The target is a SiaC family regulatory phosphoprotein domain-containing protein from Cytophagales, and the sequence here may cover just one domain. The binder is a helical miniprotein of 63 residues.

Target sequence: MKNLFQAPGSYTPYVSLDQNGKFEIKGESNMEYPQQFFEPIFDWLEKFIAESKLPIQFDVKMRYYNTGTSRTLFEIFSLLEKSDSPVAVNWYASTRDTDMIDDGDGFQEDFPSLNFNVIIQREVAYE

Starting binder: SAGYERLYREFAPLLREAVEVSPELKGRSEALLEYFRRKGTAKKIRAFQRGVFRILLEAKEAQ

Structure prediction before any mutation:
Amino acid sequence: MKNLFQAPGSYTPYVSLDQNGKFEIKGESNMEYPQQFFEPIFDWLEKFIAESKLPIQFDVKMRYYNTGTSRTLFEIFSLLEKSDSPVAVNWYASTRDTDMIDDGDGFQEDFPSLNFNVIIQREVAYE
Amino acid sequence: SAGYERLYREFAPLLREAVEVSPELKGRSEALLEYFRRKGTAKKIRAFQRGVFRILLEAKEAQ
Repeated sequence: MKNLFQAPGSYTPYVSLDQNGKFEIKGESNMEYPQQFFEPIFDWLEKFIAESKLPIQFDVKMRYYNTGTSRTLFEIFSLLEKSDSPVAVNWYASTRDTDMIDDGDGFQEDFPSLNFNVIIQREVAYE
Repeated sequence: SAGYERLYREFAPLLREAVEVSPELKGRSEALLEYFRRKGTAKKIRAFQRGVFRILLEAKEAQ
């Protein structure tokens, strides 16, 4: 399978899905209808989980996301729980962004089967 | 509250559809709505949403 790359746009995040199991989403997601943007990402992830035995490391560095993207992230984490290989999710949040910290804590509680790490930093690289 | 009523209007129809598919989710759906009606949602919008998303996912997987 080929790597998937989505450059950041005005309302869409950077996405990098590498066949070596290293995944990243970063920036901002403010799409009213995120389904079209995320559909190829779901298709890629489903194929990776079905065909690869490699461990997954998923780095999440979101400056902002809306409700539709929150639901998408929930569904992505649910899909990753189905992997037979180890999955680590690294949720990055700025020390000043208490809402993003709280969101990370909430996802961690909702997905106890994942190695879900809330990483609090003074500065997060969203670019 | 006005915040709860907006969330209720947005998600209650989806929760009703989920319960039609999987009736055993009715109690959890009602408990989720009652909890956030009582506690308010001003600082807990994401927690309410994740509770809803879990119920919707379980209903989808029950099919």

The site is mostly helical, with loops at its edges. One stretch of the target presents Thr67, Ser70, Arg71, Phe74 and Lys82, with Tyr65 in the loop just before it. Another presents Gly106 and Phe107 among the acidic Asp99, Asp102, Asp103 and Asp110. The starting binder lays its third helix across this surface.

All structures here are computed rather than measured, so read every effect on binding as a prediction. Each step makes one or two swaps in the baseline, the best design so far, and is compared with it.

Following Arg54Val, predicted binding to the target is sharply reduced. In the baseline, Arg54 on the binder's third helix lies against the target's Phe74 and hydrogen-bonds to the backbone of Asp110. With valine, the model cannot place the binder reliably. A short, branched side chain has neither arginine's reach nor its hydrogen-bond donors, which plausibly explains the loss. Arg54 stays.

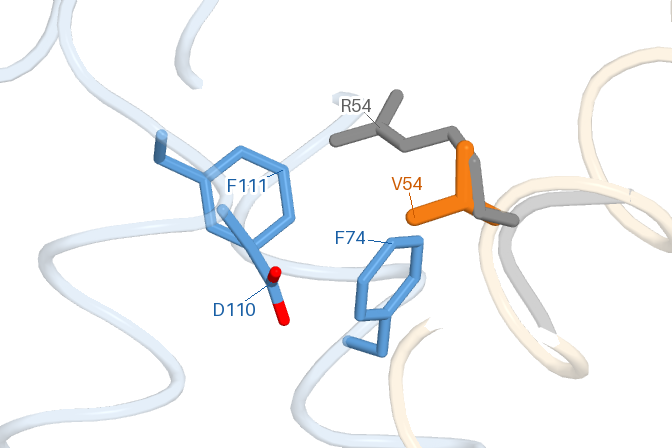
Arg54Val beside target Phe74, Asp110 and Phe111, with the old side chain in gray, the new one in orange and target residues in blue. Throughout, dashed lines are the polar contacts of just the one model drawn; the description keeps to bonds found in a majority of the models.

Leu14Ala yields a binder predicted to grip the target less firmly than the baseline. Leu14, on the first helix, only grazes the target's Arg71, and alanine makes no lasting contact. So light a touch hardly explains the drop; leucine may also help pack the binder's own helices. The swap is discarded.

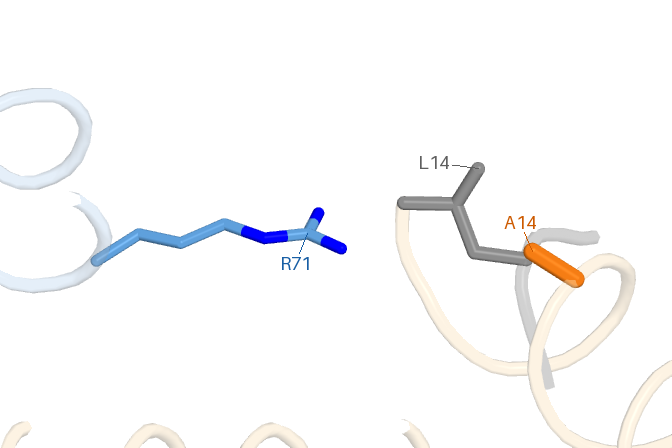
Leu14Ala with target Arg71.

For the Gln49Glu variant, the computed strength of binding grows. Gln49 on the third helix hydrogen-bonds to the target's Thr67, and glutamate keeps that bond while also packing against the threonine. The side chains are nearly the same size, but a carboxylate is a stronger acceptor for a hydroxyl, which may be the advantage. This variant becomes the baseline.

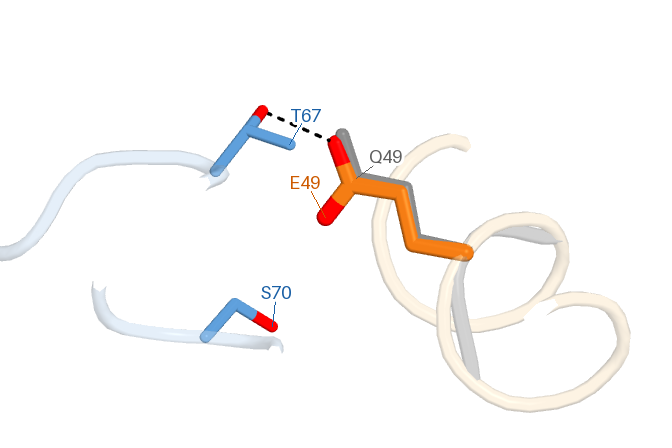
Gln49Glu with target Thr67 and Ser70.

The next step pairs Arg46Ile with Arg54Trp, and the prediction is a much worse binder. The binder's Arg46 hydrogen-bonds to Thr67 and the backbone of Tyr65, and rests against Tyr65, Asn66 and Asp103. Isoleucine's side chain can make no hydrogen bonds, and tryptophan puts a rigid ring where Arg54 reached toward Asp110. No trustworthy bound arrangement emerges. Either swap could be responsible, and neither is kept.

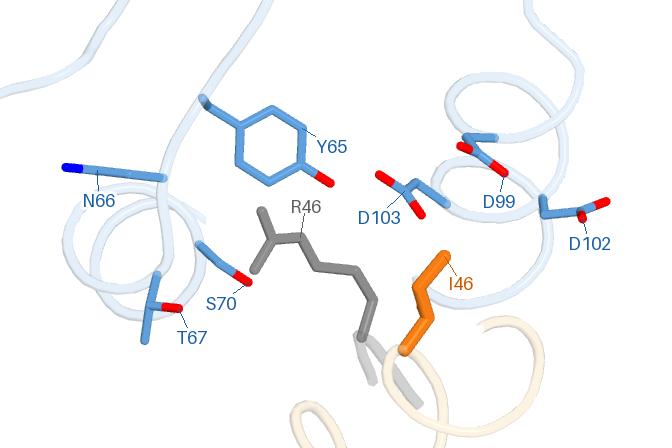
Arg46Ile, overlaid on the earlier design's pose, with target residues including Tyr65, Asn66, Thr67 and Asp103.

Following Arg50Gln and Phe53Ile, modelled binding falls steeply. Both positions sit in the middle of the third helix. Arg50 lies across the target's Phe74, Gly106 and Phe107 and forms a salt bridge with Asp110, while Phe53 covers Ser70, Arg71 and Phe74. The variant's placement is uncertain. Losing the charge, the flat ring or both could account for this, and the baseline stands.

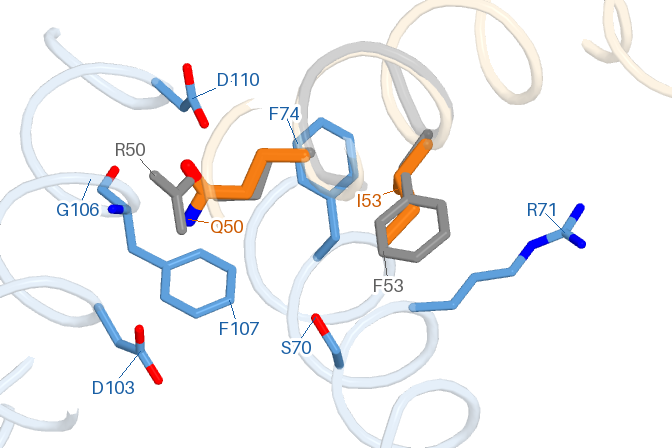
Arg50Gln and Phe53Ile, overlaid on the earlier design's pose, with target residues including Ser70, Arg71, Phe74, Phe107 and Asp110.

Arg6Lys with Ala18Leu yields a binder expected to hold the target more firmly. Neither first-helix position had a lasting contact before. Lys6 now hydrogen-bonds to the target's Asn30 and packs against Tyr64, while Leu18 stays clear. The binder's unchanged Glu10 also packs against Thr67 and hydrogen-bonds to its side chain and backbone, although Glu49 gives up its packing there. The first helix seems to have become a second source of grip. The credit cannot be divided, and both swaps enter the baseline.

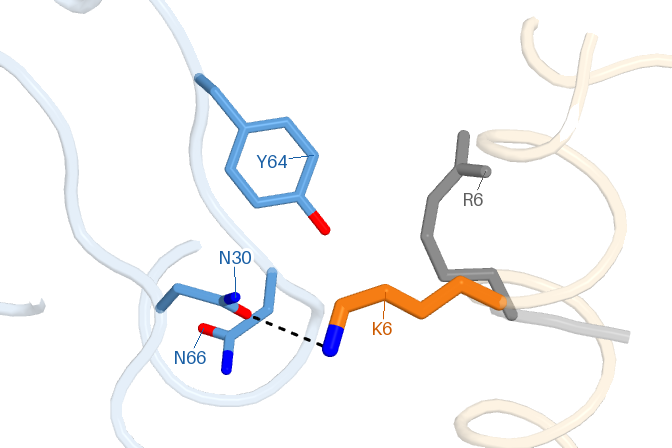
Arg6Lys, with the old binder overlaid on the new pose, beside target Asn30, Tyr64 and Asn66.

For the variant with Glu49Thr and Phe53Tyr, predicted binding strength shrinks greatly. Glu49 was hydrogen-bonded to the target's Thr67 and Ser70; threonine, probably too short, holds neither. Tyr53 still covers Ser70, Arg71 and Phe74 but no longer Thr67. The binder's Glu10 loses its bond to the Thr67 backbone, and Arg46 leaves Tyr65 for a salt bridge with Asp99. That new charge pair apparently cannot make up for the disruption around Tyr65 and Thr67. Both swaps are dropped.

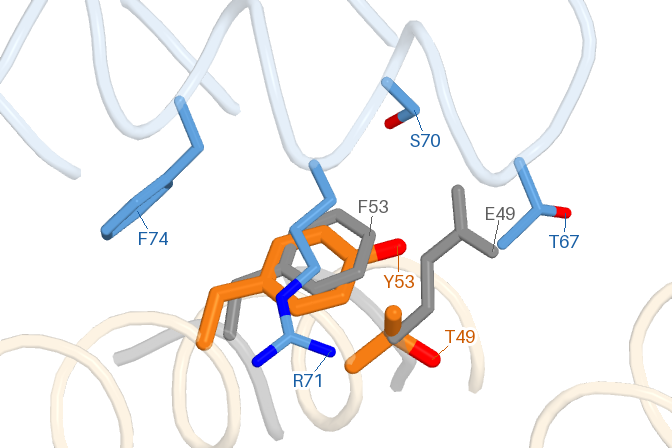
Phe53Tyr and Glu49Thr with target Thr67, Ser70, Arg71 and Phe74.

Leu14Phe together with Phe53Leu is, by prediction, a far poorer binder. Leu14 brushes the target's Thr67 and Arg71, and Phe53 packs against both, as well as Ser70 and Phe74. Exchanging the residue types leaves no dependable pose. Leucine may cover the patch less well, or the new ring at 14 may crowd its neighbours. Preserving overall composition does not preserve shape, and the baseline is retained.

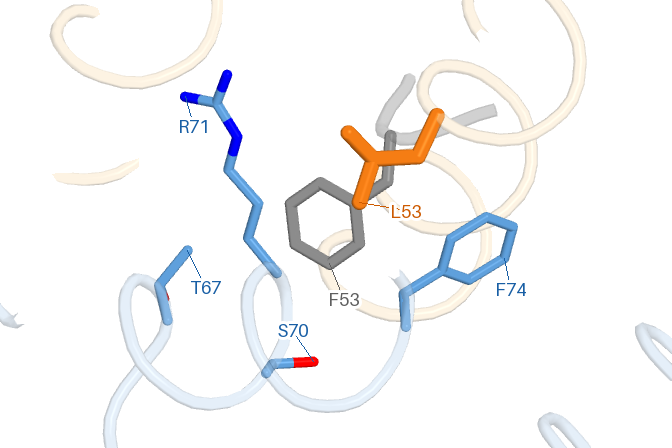
Phe53Leu with target Thr67, Ser70, Arg71 and Phe74.

Following Arg50Met and Leu57Met, expected binding is greatly weakened. Methionine resembles the nonpolar stem that Arg50 lays over the target's Gly106 and Phe107, but it cannot form the salt bridge to Asp110. Leu57, further along the third helix, only skims Phe74 and Ser78. The model finds no convincing placement. The missing charge is the natural suspect, though this pair does not isolate it. Neither swap is kept.

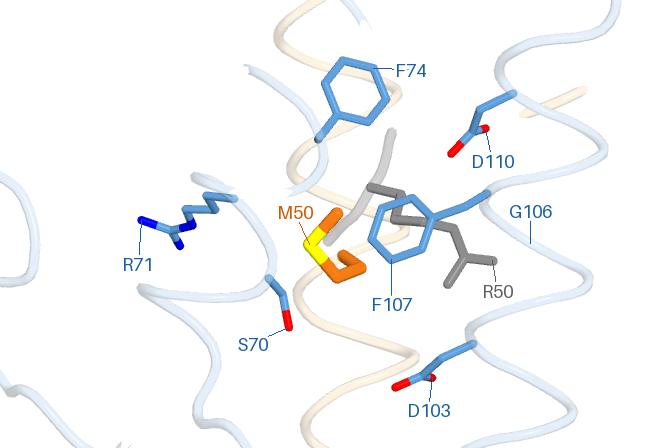
Arg50Met with target residues including Phe74, Gly106, Phe107 and Asp110.

Ser22Lys yields a binder modelled to grip far less firmly, with no reliable pose. Ser22 lies in the binder's loop after the first helix and has no lasting contact with the target, so contacts offer no explanation. Serine often stabilizes turns and helix starts by bonding to nearby backbone, a role lysine might fill poorly. Ser22 stays.

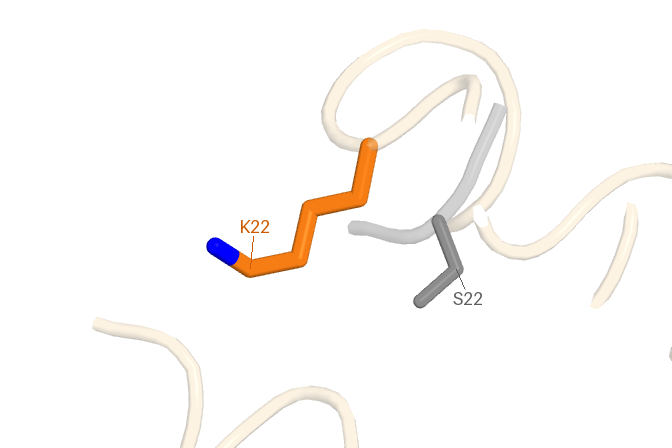
Ser22Lys, overlaid on the earlier design's pose, with no target residue close enough to draw.

For the Phe36His variant, computed binding strength drops a long way. Neither residue at this second-helix position makes steady contact with the target. The cause is presumably indirect: a more polar ring could loosen the packing that holds the binding helices in place. The swap is set aside.

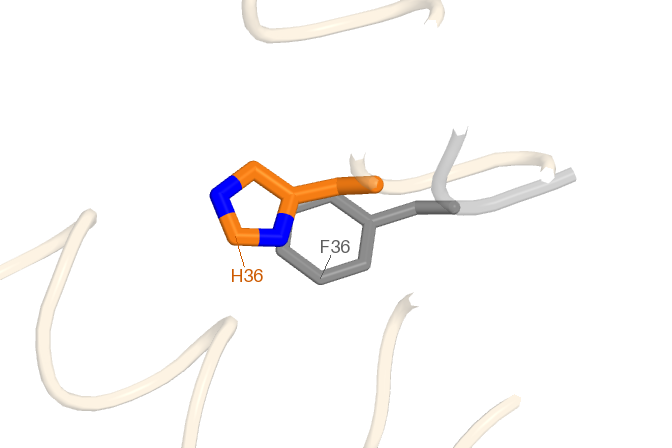
Phe36His, with no target residue near enough to show.

Gly3Ala with Leu25Tyr is probably a better binder, the model suggests. These positions, on the first and second helices, make no lasting target contact before or after, and the binder's Glu49 even loses its hydrogen bond to Thr67. The contacts therefore do not explain the gain. Alanine favors a helix more than glycine does, and tyrosine may improve internal packing, but these are guesses. Both swaps join the baseline.

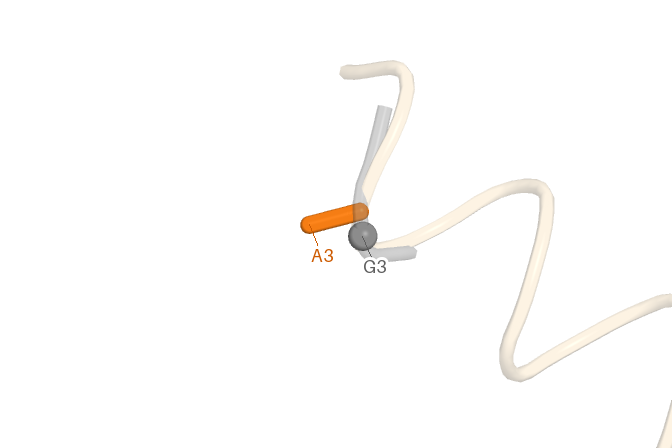
Gly3Ala, with no target residue in drawing range.

Following Glu17His, predicted binding is strongly reduced. Glu17 on the first helix forms a salt bridge with the target's Arg71. Histidine is usually neutral and cannot supply the negative charge, and the variant's position on the target becomes doubtful. Because this swap comes alone, it is fair evidence that an acidic partner for Arg71 matters. Glu17 remains.

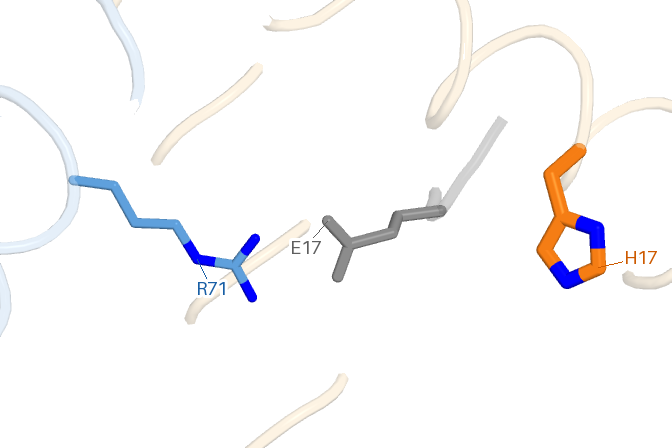
Glu17His, overlaid on the earlier design's pose, with target Arg71.

Glu10Val with Arg50Gln yields a binder expected to hold on much less firmly. Valine's side chain cannot make Glu10's hydrogen bonds to the target's Thr67, and glutamine cannot replace Arg50's salt bridge to Asp110. With both helices altered, the model settles on no credible pose. Every variant lacking Arg50 has fared badly, though each carries a second swap. The baseline is unchanged.

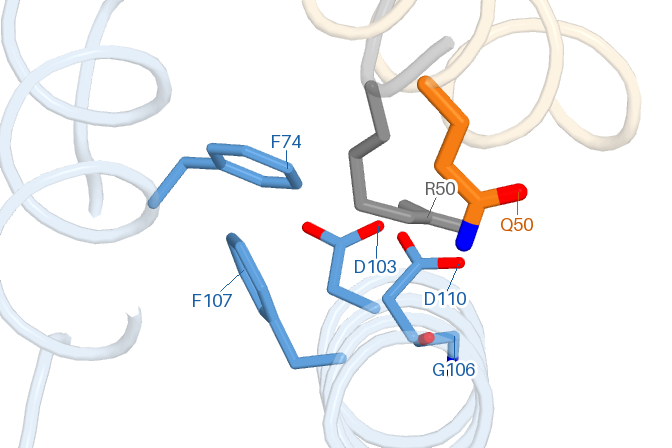
Arg50Gln, overlaid on the earlier design's pose, with target Phe74, Asp103, Gly106, Phe107 and Asp110.

For the variant with Lys43Arg and Arg46His, modelled binding strength shrinks markedly. Lys43, early in the third helix, packs against the target's Asp102, which arginine only brushes. His46 still packs against Asp103 and hydrogen-bonds to it, but the salt bridge and the contacts with Tyr65 are gone. Elsewhere, the binder's Lys6 loses its bond to Asn30, while Glu49 regains one to Thr67. Histidine seems too short to span Tyr65 and Asp103, although Lys43Arg may share the blame. Both are discarded.

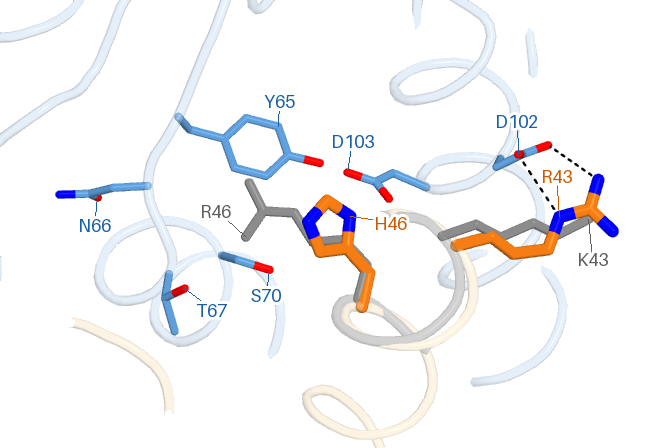
Arg46His and Lys43Arg with target residues including Tyr65, Asp102 and Asp103.

Ala42Lys with Phe48Thr is predicted to be a better binder. Ala42, near the start of the third helix, scarcely reaches the target's Asp99, whereas lysine packs against it and forms a salt bridge. Position 48 has no steady target contact either way, but neighbouring Glu49 again bonds to and packs against Thr67. The new charge pair is an appealing explanation, though Thr48 may contribute. Both swaps are carried forward.

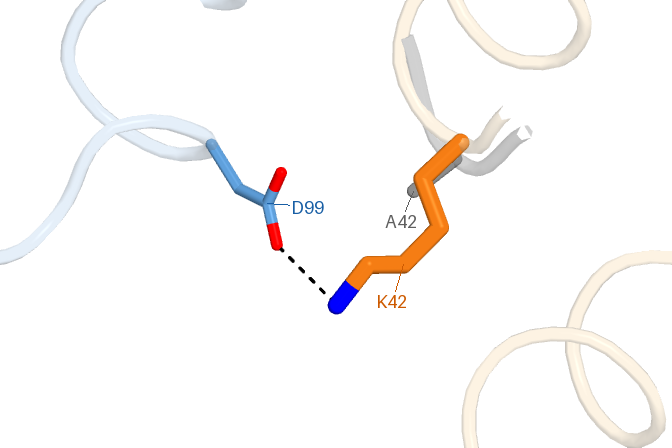
Ala42Lys with target Asp99.

That design is the best overall, carrying Gly3Ala, Arg6Lys, Ala18Leu, Leu25Tyr, Ala42Lys, Phe48Thr and Gln49Glu. It is predicted to bind far better than the starting design, and its interface is modelled with confidence.

Final binder: SAAYEKLYREFAPLLRELVEVSPEYKGRSEALLEYFRRKGTKKKIRATERGVFRILLEAKEAQ

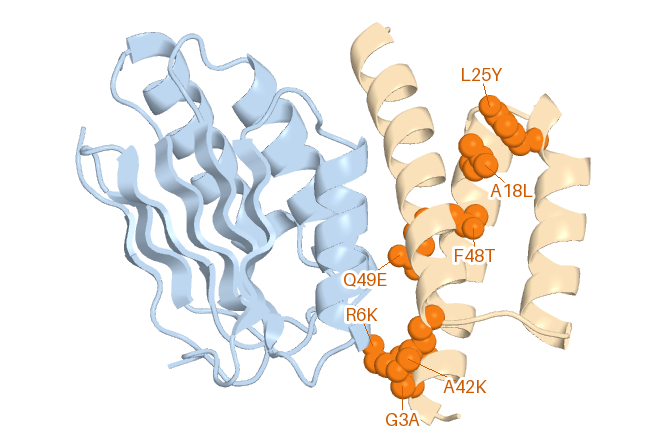
The whole final complex, with the target in pale blue, the binder in pale orange and side chains that differ from the start as orange spheres.

For this target, the predictions favor a third helix with long, positive side chains facing the acidic stretch: the binder's Lys42 at Asp99, Lys43 at Asp102, Arg46 between Asp103 and the Tyr65 backbone, and Arg50 and Arg54 reaching over Phe74 to Asp110. Beside them, they favor nonpolar cover for Phe74 from the binder's Phe53 and Leu57. Glutamates suit the remaining polar and basic residues, with the binder's Glu10 and Glu49 at Thr67, Glu17 at Arg71 and Glu61 at Lys82, while Lys6 extends the interface to Asn30 and Tyr64.

The predictions argue most directly against shortening Arg54 or neutralizing Glu17. Replacing Arg46, Arg50 or Phe53 also looks costly, though that evidence comes only from paired swaps. Finally, they favor keeping the binder's Leu14, Ser22 and Phe36, since a residue with little or no target contact may still support the shape that binding needs.